User: The target is a cupin from Alphaproteobacteria.

Target sequence: MDFENITGVAKMAKTIDIEGEVSQMKFLEGRNRFSDTTGVFARLGEYRGDSMISAGGFSGTSQWERHPNGDEIVQIIKGSTKVILLTEDGPEEHNLNAGMFIIVPQNTWHQFNAPDGVTLMTTTPQPTEHIEEEFPPEEK

Starting minibinder: SKADMTDEELDAYYRPFTEAQLRQALKRALYIHWLAVKEARENGAPPEVVRVIETQEAIIRLVRQNLQRIAEARQ

Structure prediction before any mutation:
């Protein structure tokens, strides 16, 4: 118990059953950069006031994304995925399986490629920038 | 098309880019190059794949030159 909260509104801890929440969502098969992800990701809670904890499952390929306001934690709950990060030293390809996670650095374009399917949980600083294009844009 | 540009033209093309834009351009060119090299290793290197590789190598070179010039201007 935190004495500083006696005079204010206390936040209560809440237990989240990740797989229970994900089981109520659509599993998105055959995802590509144009797929509608409505109903795929469960919003599990907020973290630090600036980040959303989400979880969902899909097979196929995500859009390119980046998070300008911080690093993202991506945890694999079930299945597997490749994560491609675009860096100044060249692309990095990381293979992740259940029980593994990666920290995607702030402002790093990344894409998931999960031909055999993946369920993942993310802690994501808001907002997310994403694109439909095959390659992140080159600006002039 | 950047494939048709000389080094002088590519340098001029990237000159108005900010440092952040140049870093993004570098990441993109490195990715496209990486994909084309994989394609060549797996399926052979027809002229169109070779052209992509060579174009991205030129872009990488000239983007790095422009990043160098920005770094030197801060001295």
């Amino acid at each position: 118990m935190d004495f500083e909260n006696i005079t204010g509104v206390a936040k209560m801890a809440k237990t989240i059953d990740i797989e229970g929440e994900v089981s109520q969502m659509k599993f998105l098969e055959g995802r590509n950069r144009f797929s509608d992800t409505t109903g795929v990701f469960a919003r599990l809670g907020e973290y630090r006031g600036d980040s959303m904890i989400s979880a969902g499952g899909f097979s196929g390929t995500s859009q390119w994304e980046r998070h300008p306001n911080g690093d993202e934690i991506v945890q694999i709950i079930k299945g597997s995925t490749k994560v491609i990060l675009l860096t100044e030293d060249g692309p990095e390809e990381h293979n992740l399986n259940a029980g593994m996670f990666i920290i995607v650095p702030q402002n790093t374009w990344h894409q998931f490629n999960a031909p055999d399917g993946v369920t993942l949980m993310t802690t994501t600083p808001q907002p997310t920038e994403h694109i439909e294009e095959e390659f992140p844009p080159e600006e002039k | 098309s950047k494939a048709d540009m000389t080094d002088e033209e590519l340098d001029a093309y990237y000159r108005p880019f900010t440092e952040a834009q140049l870093r993004q351009a570098l990441k993109r060119a490195l990715y496209i190059h990486w994909l084309a090299v994989k394609e060549a290793r797996e399926n052979g290197a027809p002229p169109e794949v070779v052209r992509v590789i060579e174009t991205q190598e030129a872009i990488i070179r000239l983007v790095r030159q422009n990043l160098q010039r920005i770094a030197e201007a801060r001295q």

Advisor: All structures and outcomes here come from computational prediction rather than measurement, so real binding may differ.

User: What does the first trial, F17I/R28P/Y31M in the binder, do?

Advisor: It is predicted to impair binding severely. Binder F17 and R28 originally engage the target's C-terminal loop, while Y31 sits against target W64, L86, P91 and F135. The variant has no reliable pose. Proline could disrupt the binder's second helix, but the three edits cannot be judged separately.

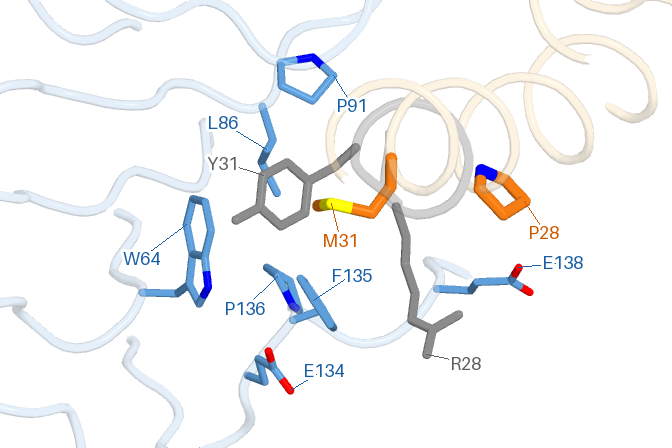
Binder edits Y31M and R28P near target W64, P91, F135 and E138, with old side chains gray, new ones orange and target residues blue. Dashes in these pictures mark polar contacts in a single prediction; the description keeps to bonds found in a majority of the models.

User: What about Q21N?

Advisor: Binding is predicted to improve. In helix 2, Q21 only rests against target E139, whereas N21 touches E139 and K140 and hydrogen-bonds to both backbones. The shorter amide seems better placed for this loop, although binder Q24 loses its bond to target P137. Q21N is carried forward.

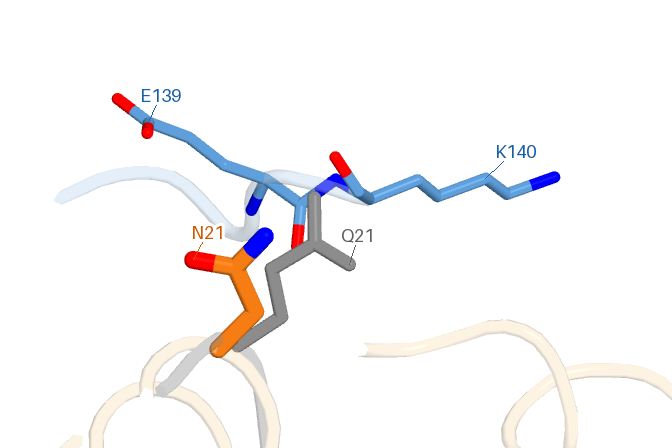
Q21N beside target E139 and K140.

User: And F17K on top of that?

Advisor: This edit is predicted to impair binding greatly. F17, in a binder loop, leans on target K140, while lysine finds no lasting partner. The pose shifts, and binder K2 and Y14 lose their bonds to target E138. The ring may help hold this end of the interface in place.

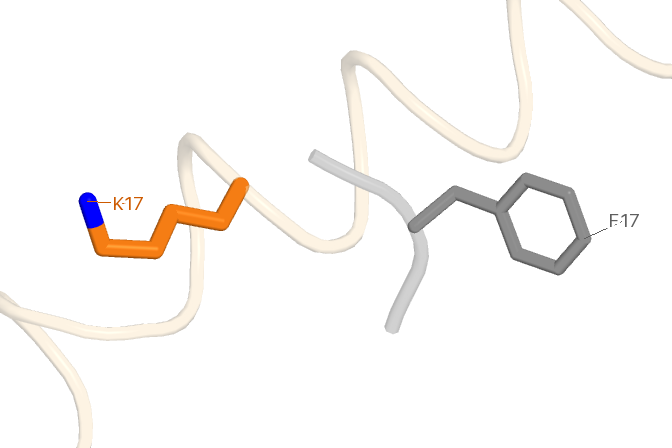
F17K, with the old binder overlaid on the new pose.

User: How does K2R/Q24R/R28F fare?

Advisor: A large impairment of binding is predicted. Beforehand, binder K2 forms a salt bridge with target E138, Q24 grazes target R66 and W109, and R28 bonds to the target's P136 backbone. Afterwards, no pose is dependable. Phenylalanine cannot make that bond and R24 might repel R66, though neither effect is isolated.

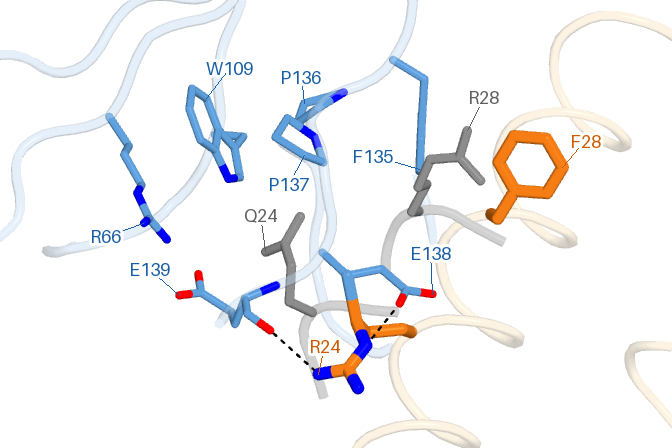
R28F and Q24R near target R66, W109, P136 and E138.

User: What happens with Q24N alone?

Advisor: It is predicted to impair binding sharply, and the complex becomes uncertain. Since Q24 only brushes target R66 and W109, its contacts do not explain so large an effect.

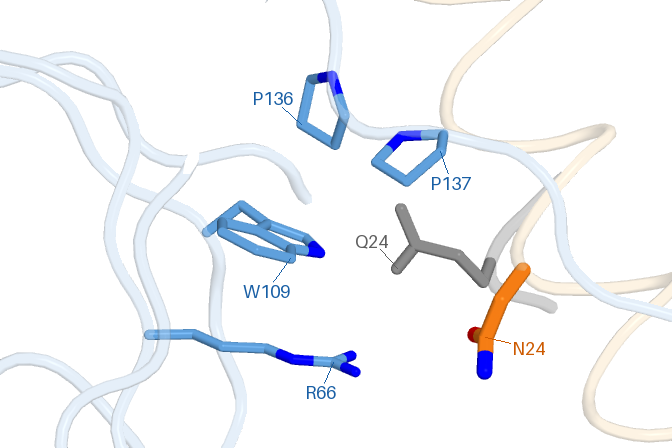
Q24N overlaid on the earlier design's pose, near target R66, W109, P136 and P137.

User: And Q24N/R41A/Q56N?

Advisor: Together, these edits are predicted to improve binding. N24 now hydrogen-bonds to the target's P137 backbone. Binder positions 41, in helix 2, and 56, in helix 3, have no stable target contact before or after. Because Q24N alone fares poorly, one or both companion edits seem to matter, perhaps through how the helices settle. All three join the best design so far.

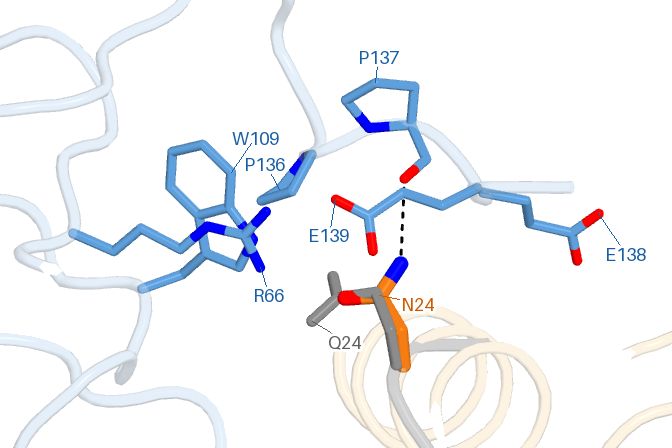
Q24N among target R66, W109 and P136 through E139.

User: What does F17N/R23E/R28S do?

Advisor: The prediction is that it strongly impairs binding. Binder F17 skims the target's tail, R23 pairs with target E88, and R28 bonds to the backbone of target P136. The variant cannot be placed with confidence. Facing E88 with another negative charge is a plausible cause, but the other edits may contribute.

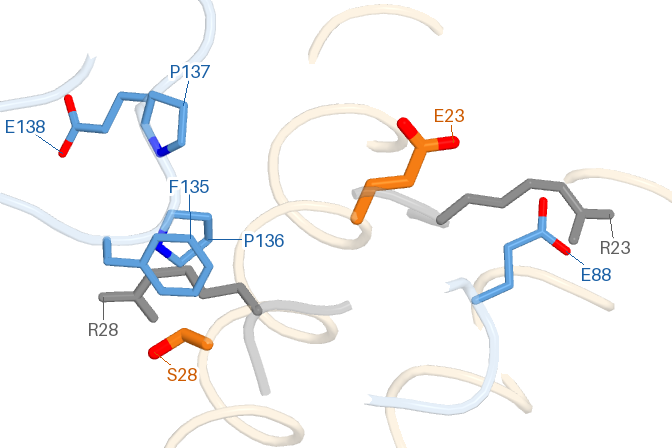
R28S and R23E near target E88, F135, P136 and E138.

User: What about K27V?

Advisor: It is predicted to improve binding substantially. Both side chains lie against target L86, T87 and E88, but compact, nonpolar valine probably suits the leucine better than a long, charged lysine. Binder N24 also gains hydrogen bonds to target R66 and the E138 backbone, while N21 loses its bond to target E139. K27V is kept.

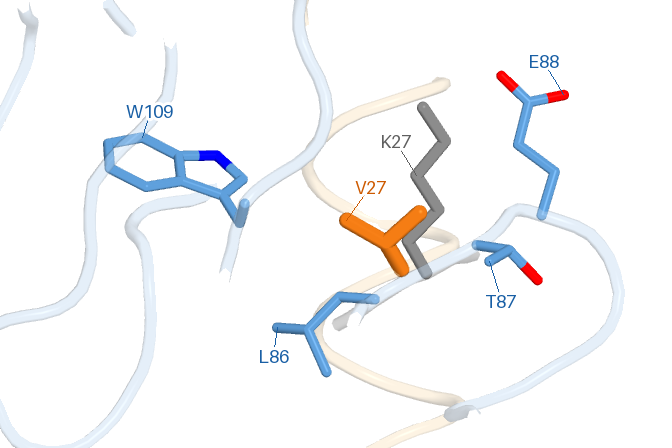
K27V beside target L86, T87, E88 and W109.

User: How about L26R/Y31I/W34Q?

Advisor: Binding is predicted to be heavily impaired. Along helix 2, L26 touches target E88, Y31 covers the patch around target W64, and W34 lies on target P91 and E93. No convincing pose remains. Removing two aromatic rings may cost too much surface, although the trial singles out no edit.

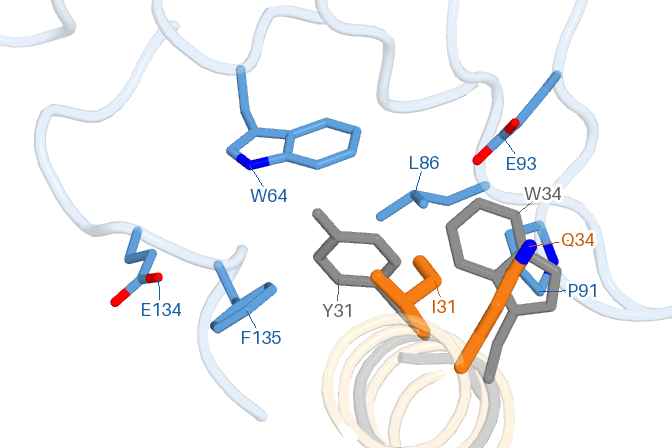
Y31I and W34Q near target W64, L86, P91, E93 and F135.

User: And I32A?

Advisor: That is predicted to impair binding. Alanine still touches target F135 from helix 2, but presumably covers less of its ring than isoleucine. Binder N24 also shifts away from target E138 toward W109 and P137. The design retains I32.

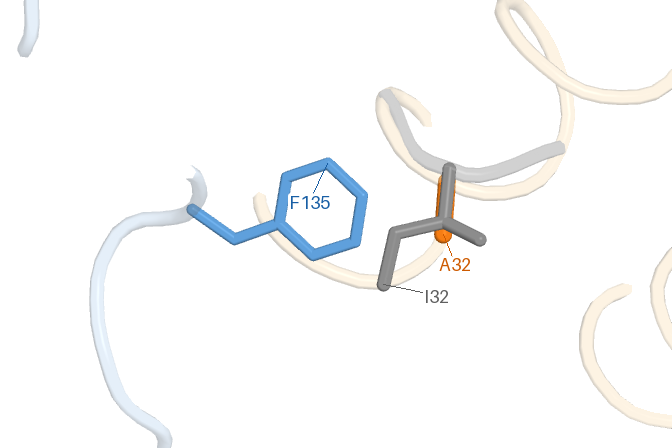
I32A next to target F135.

User: What does N24Y do?

Advisor: It is predicted to impair binding badly. Tyrosine trades asparagine's bonds to target R66 and E138 for one to the P137 backbone, and spreads over target W109, P136, P137 and E139. Meanwhile, binder N21 and R28 lose backbone bonds to target K140 and F135. The bulky ring appears to make its contacts at its neighbors' expense.

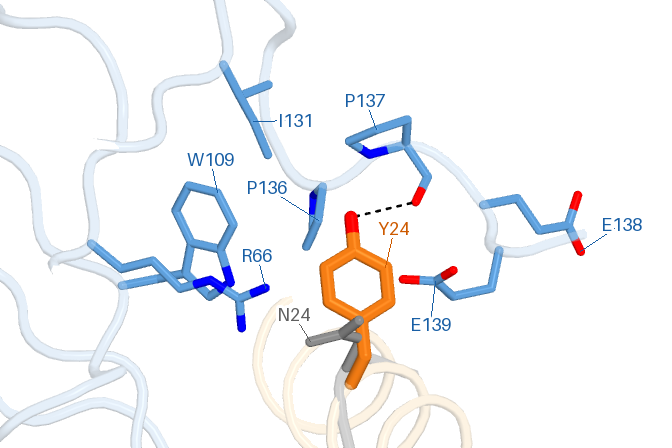
N24Y among target R66, W109, I131 and P136 through E139.

User: What about A25L?

Advisor: The model predicts impaired binding. Leucine touches target E138 just as alanine does, but binder Y14 loses both its hydrogen bond and its packing with that glutamate. A small residue at this spot in helix 2 probably leaves room for E138 to meet its partners.

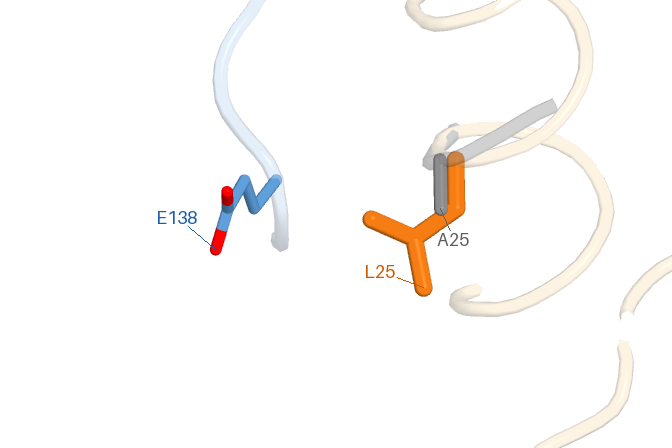
A25L beside target E138.

User: And R28F by itself?

Advisor: It is predicted to impair binding. R28 hydrogen-bonds to the backbones of target F135 and P136 and rests against F135 and E138. Phenylalanine instead contacts target W109 and P136. Its nonpolar ring cannot donate to backbone carbonyls, which may explain the preference for arginine.

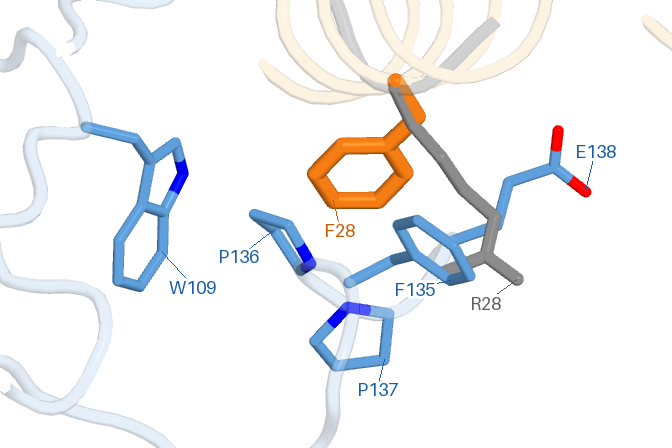
R28F near target W109 and F135 through E138.

User: How does Y31Q/I32L/R64K do?

Advisor: A major impairment of binding is predicted. Q31 keeps target L86, P91 and F135 but loses target W64, and L32 still touches F135. In the binder's third helix, R64 bonds to the backbone of target E88, whereas K64 makes no consistent contact. Either loss could matter, and their shares are unknown.

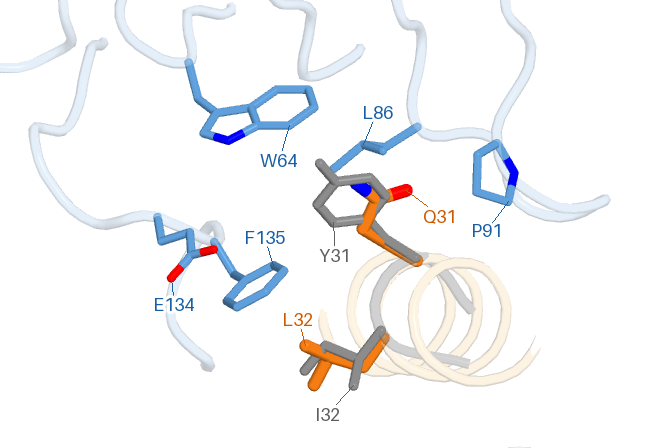
Y31Q and I32L near target W64, L86, P91, E134 and F135.

User: What about R23F?

Advisor: This is predicted to impair binding drastically. Binder R23 lies along target E88 and forms a salt bridge with it, and with phenylalanine the pose is unresolved. An uncharged ring offers the carboxylate no partner, which suggests that the charge pair is an anchor.

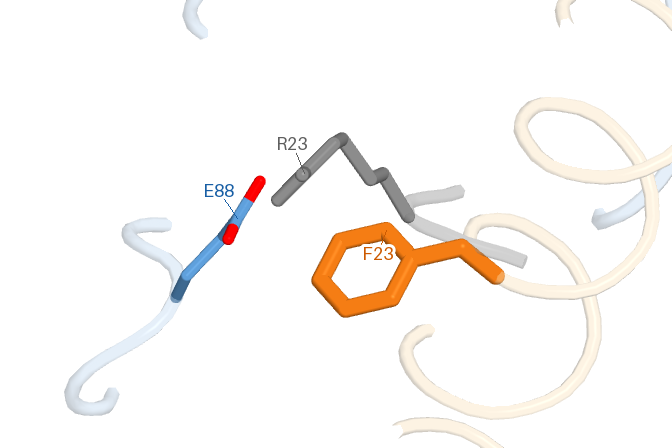
R23F overlaid on the earlier design's pose, beside target E88.

User: And V27A?

Advisor: Binding is predicted to be impaired. Alanine keeps target L86 and T87 but no longer reaches E88, and binder N24 loses its bonds to target R66 and E138. With lysine also less favored, this position seems to suit a nonpolar side chain of intermediate size.

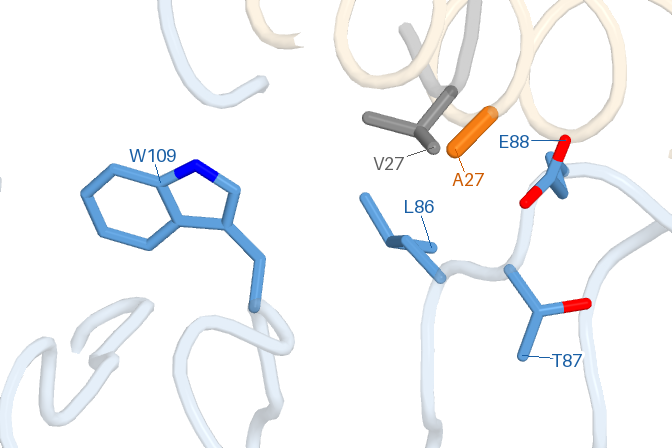
V27A beside target L86, T87, E88 and W109.

User: What happens with R64Y in the binder?

Advisor: It is predicted to impair binding severely. The arginine hydrogen-bonds to the target's E88 backbone, and the tyrosine variant has no trustworthy pose. The stiff ring probably cannot reproduce arginine's reach and bonding geometry.

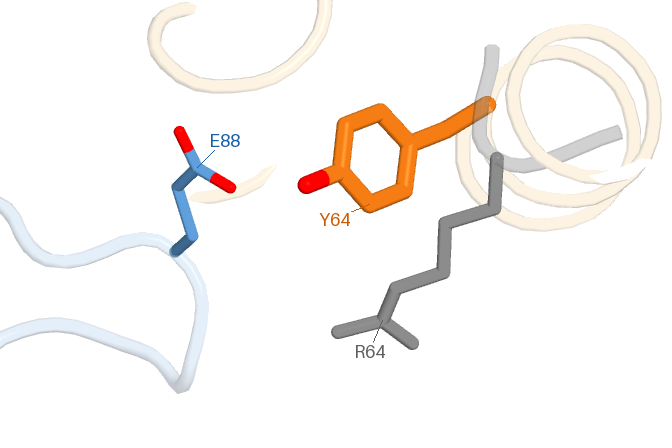
Binder R64Y overlaid on the earlier design's pose, near target E88.

User: How about N24H?

Advisor: The edit is predicted to impair binding. Histidine still touches target E138, but hydrogen-bonds to target W109 and the P137 backbone in place of R66 and the E138 backbone. Binder R28 loses its hold on target F135, and binder R64 its bond to target E88. As with tyrosine, a ring here seems to disturb other contacts.

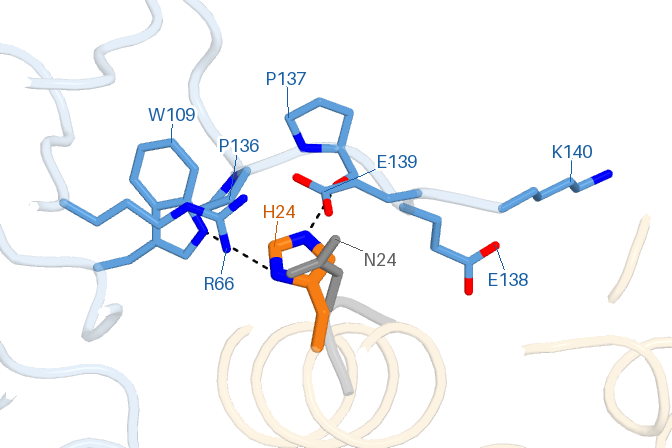
N24H among target R66, W109 and P136 through K140.

User: Which design comes out best overall?

Advisor: The one carrying Q21N/Q24N/K27V/R41A/Q56N. It is predicted to bind far better than the start, with a confidently modelled interface.

Final sequence: SKADMTDEELDAYYRPFTEANLRNALVRALYIHWLAVKEAAENGAPPEVVRVIETNEAIIRLVRQNLQRIAEARQ

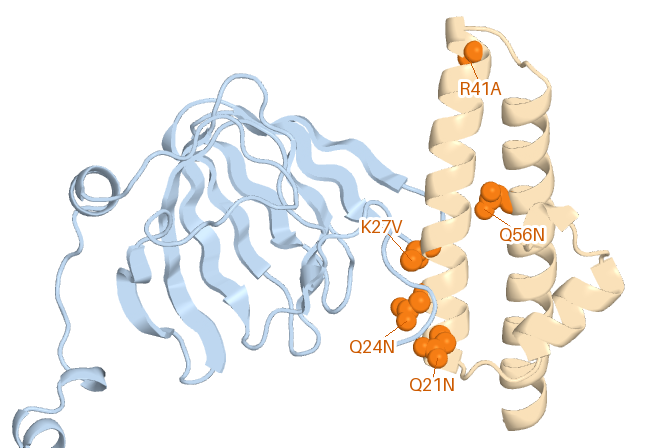
The final complex, with the target pale blue, the binder pale orange and side chains that differ from the start as orange spheres.

User: So what does this target want from a binder?

Advisor: The predictions favor a helix that engages both the target's L86 to E93 stretch and its C-terminal loop. Around target E88, they favor arginine at binder 23 for a salt bridge, arginine at binder 64 for a backbone bond, and valine at binder 27 for close packing.

Along the C-terminal loop, they favor hydrogen bonds from binder N21, N24 and R28, with N24 helpful only alongside R41A/Q56N. Binder F17 supplies a ring against this loop, I32 covers target F135, and a small A25 appears to let K2 and Y14 hold target E138.

Binder Y31 and W34 cover the surface around target P91, though they are only edited in combinations. The salt bridge from binder K38 to target E93 is untested.

The predictions argue against rings at binder 23, 24, 28 and 64, lysine at 17, added bulk at 25, and trimming 27 or 32 to alanine.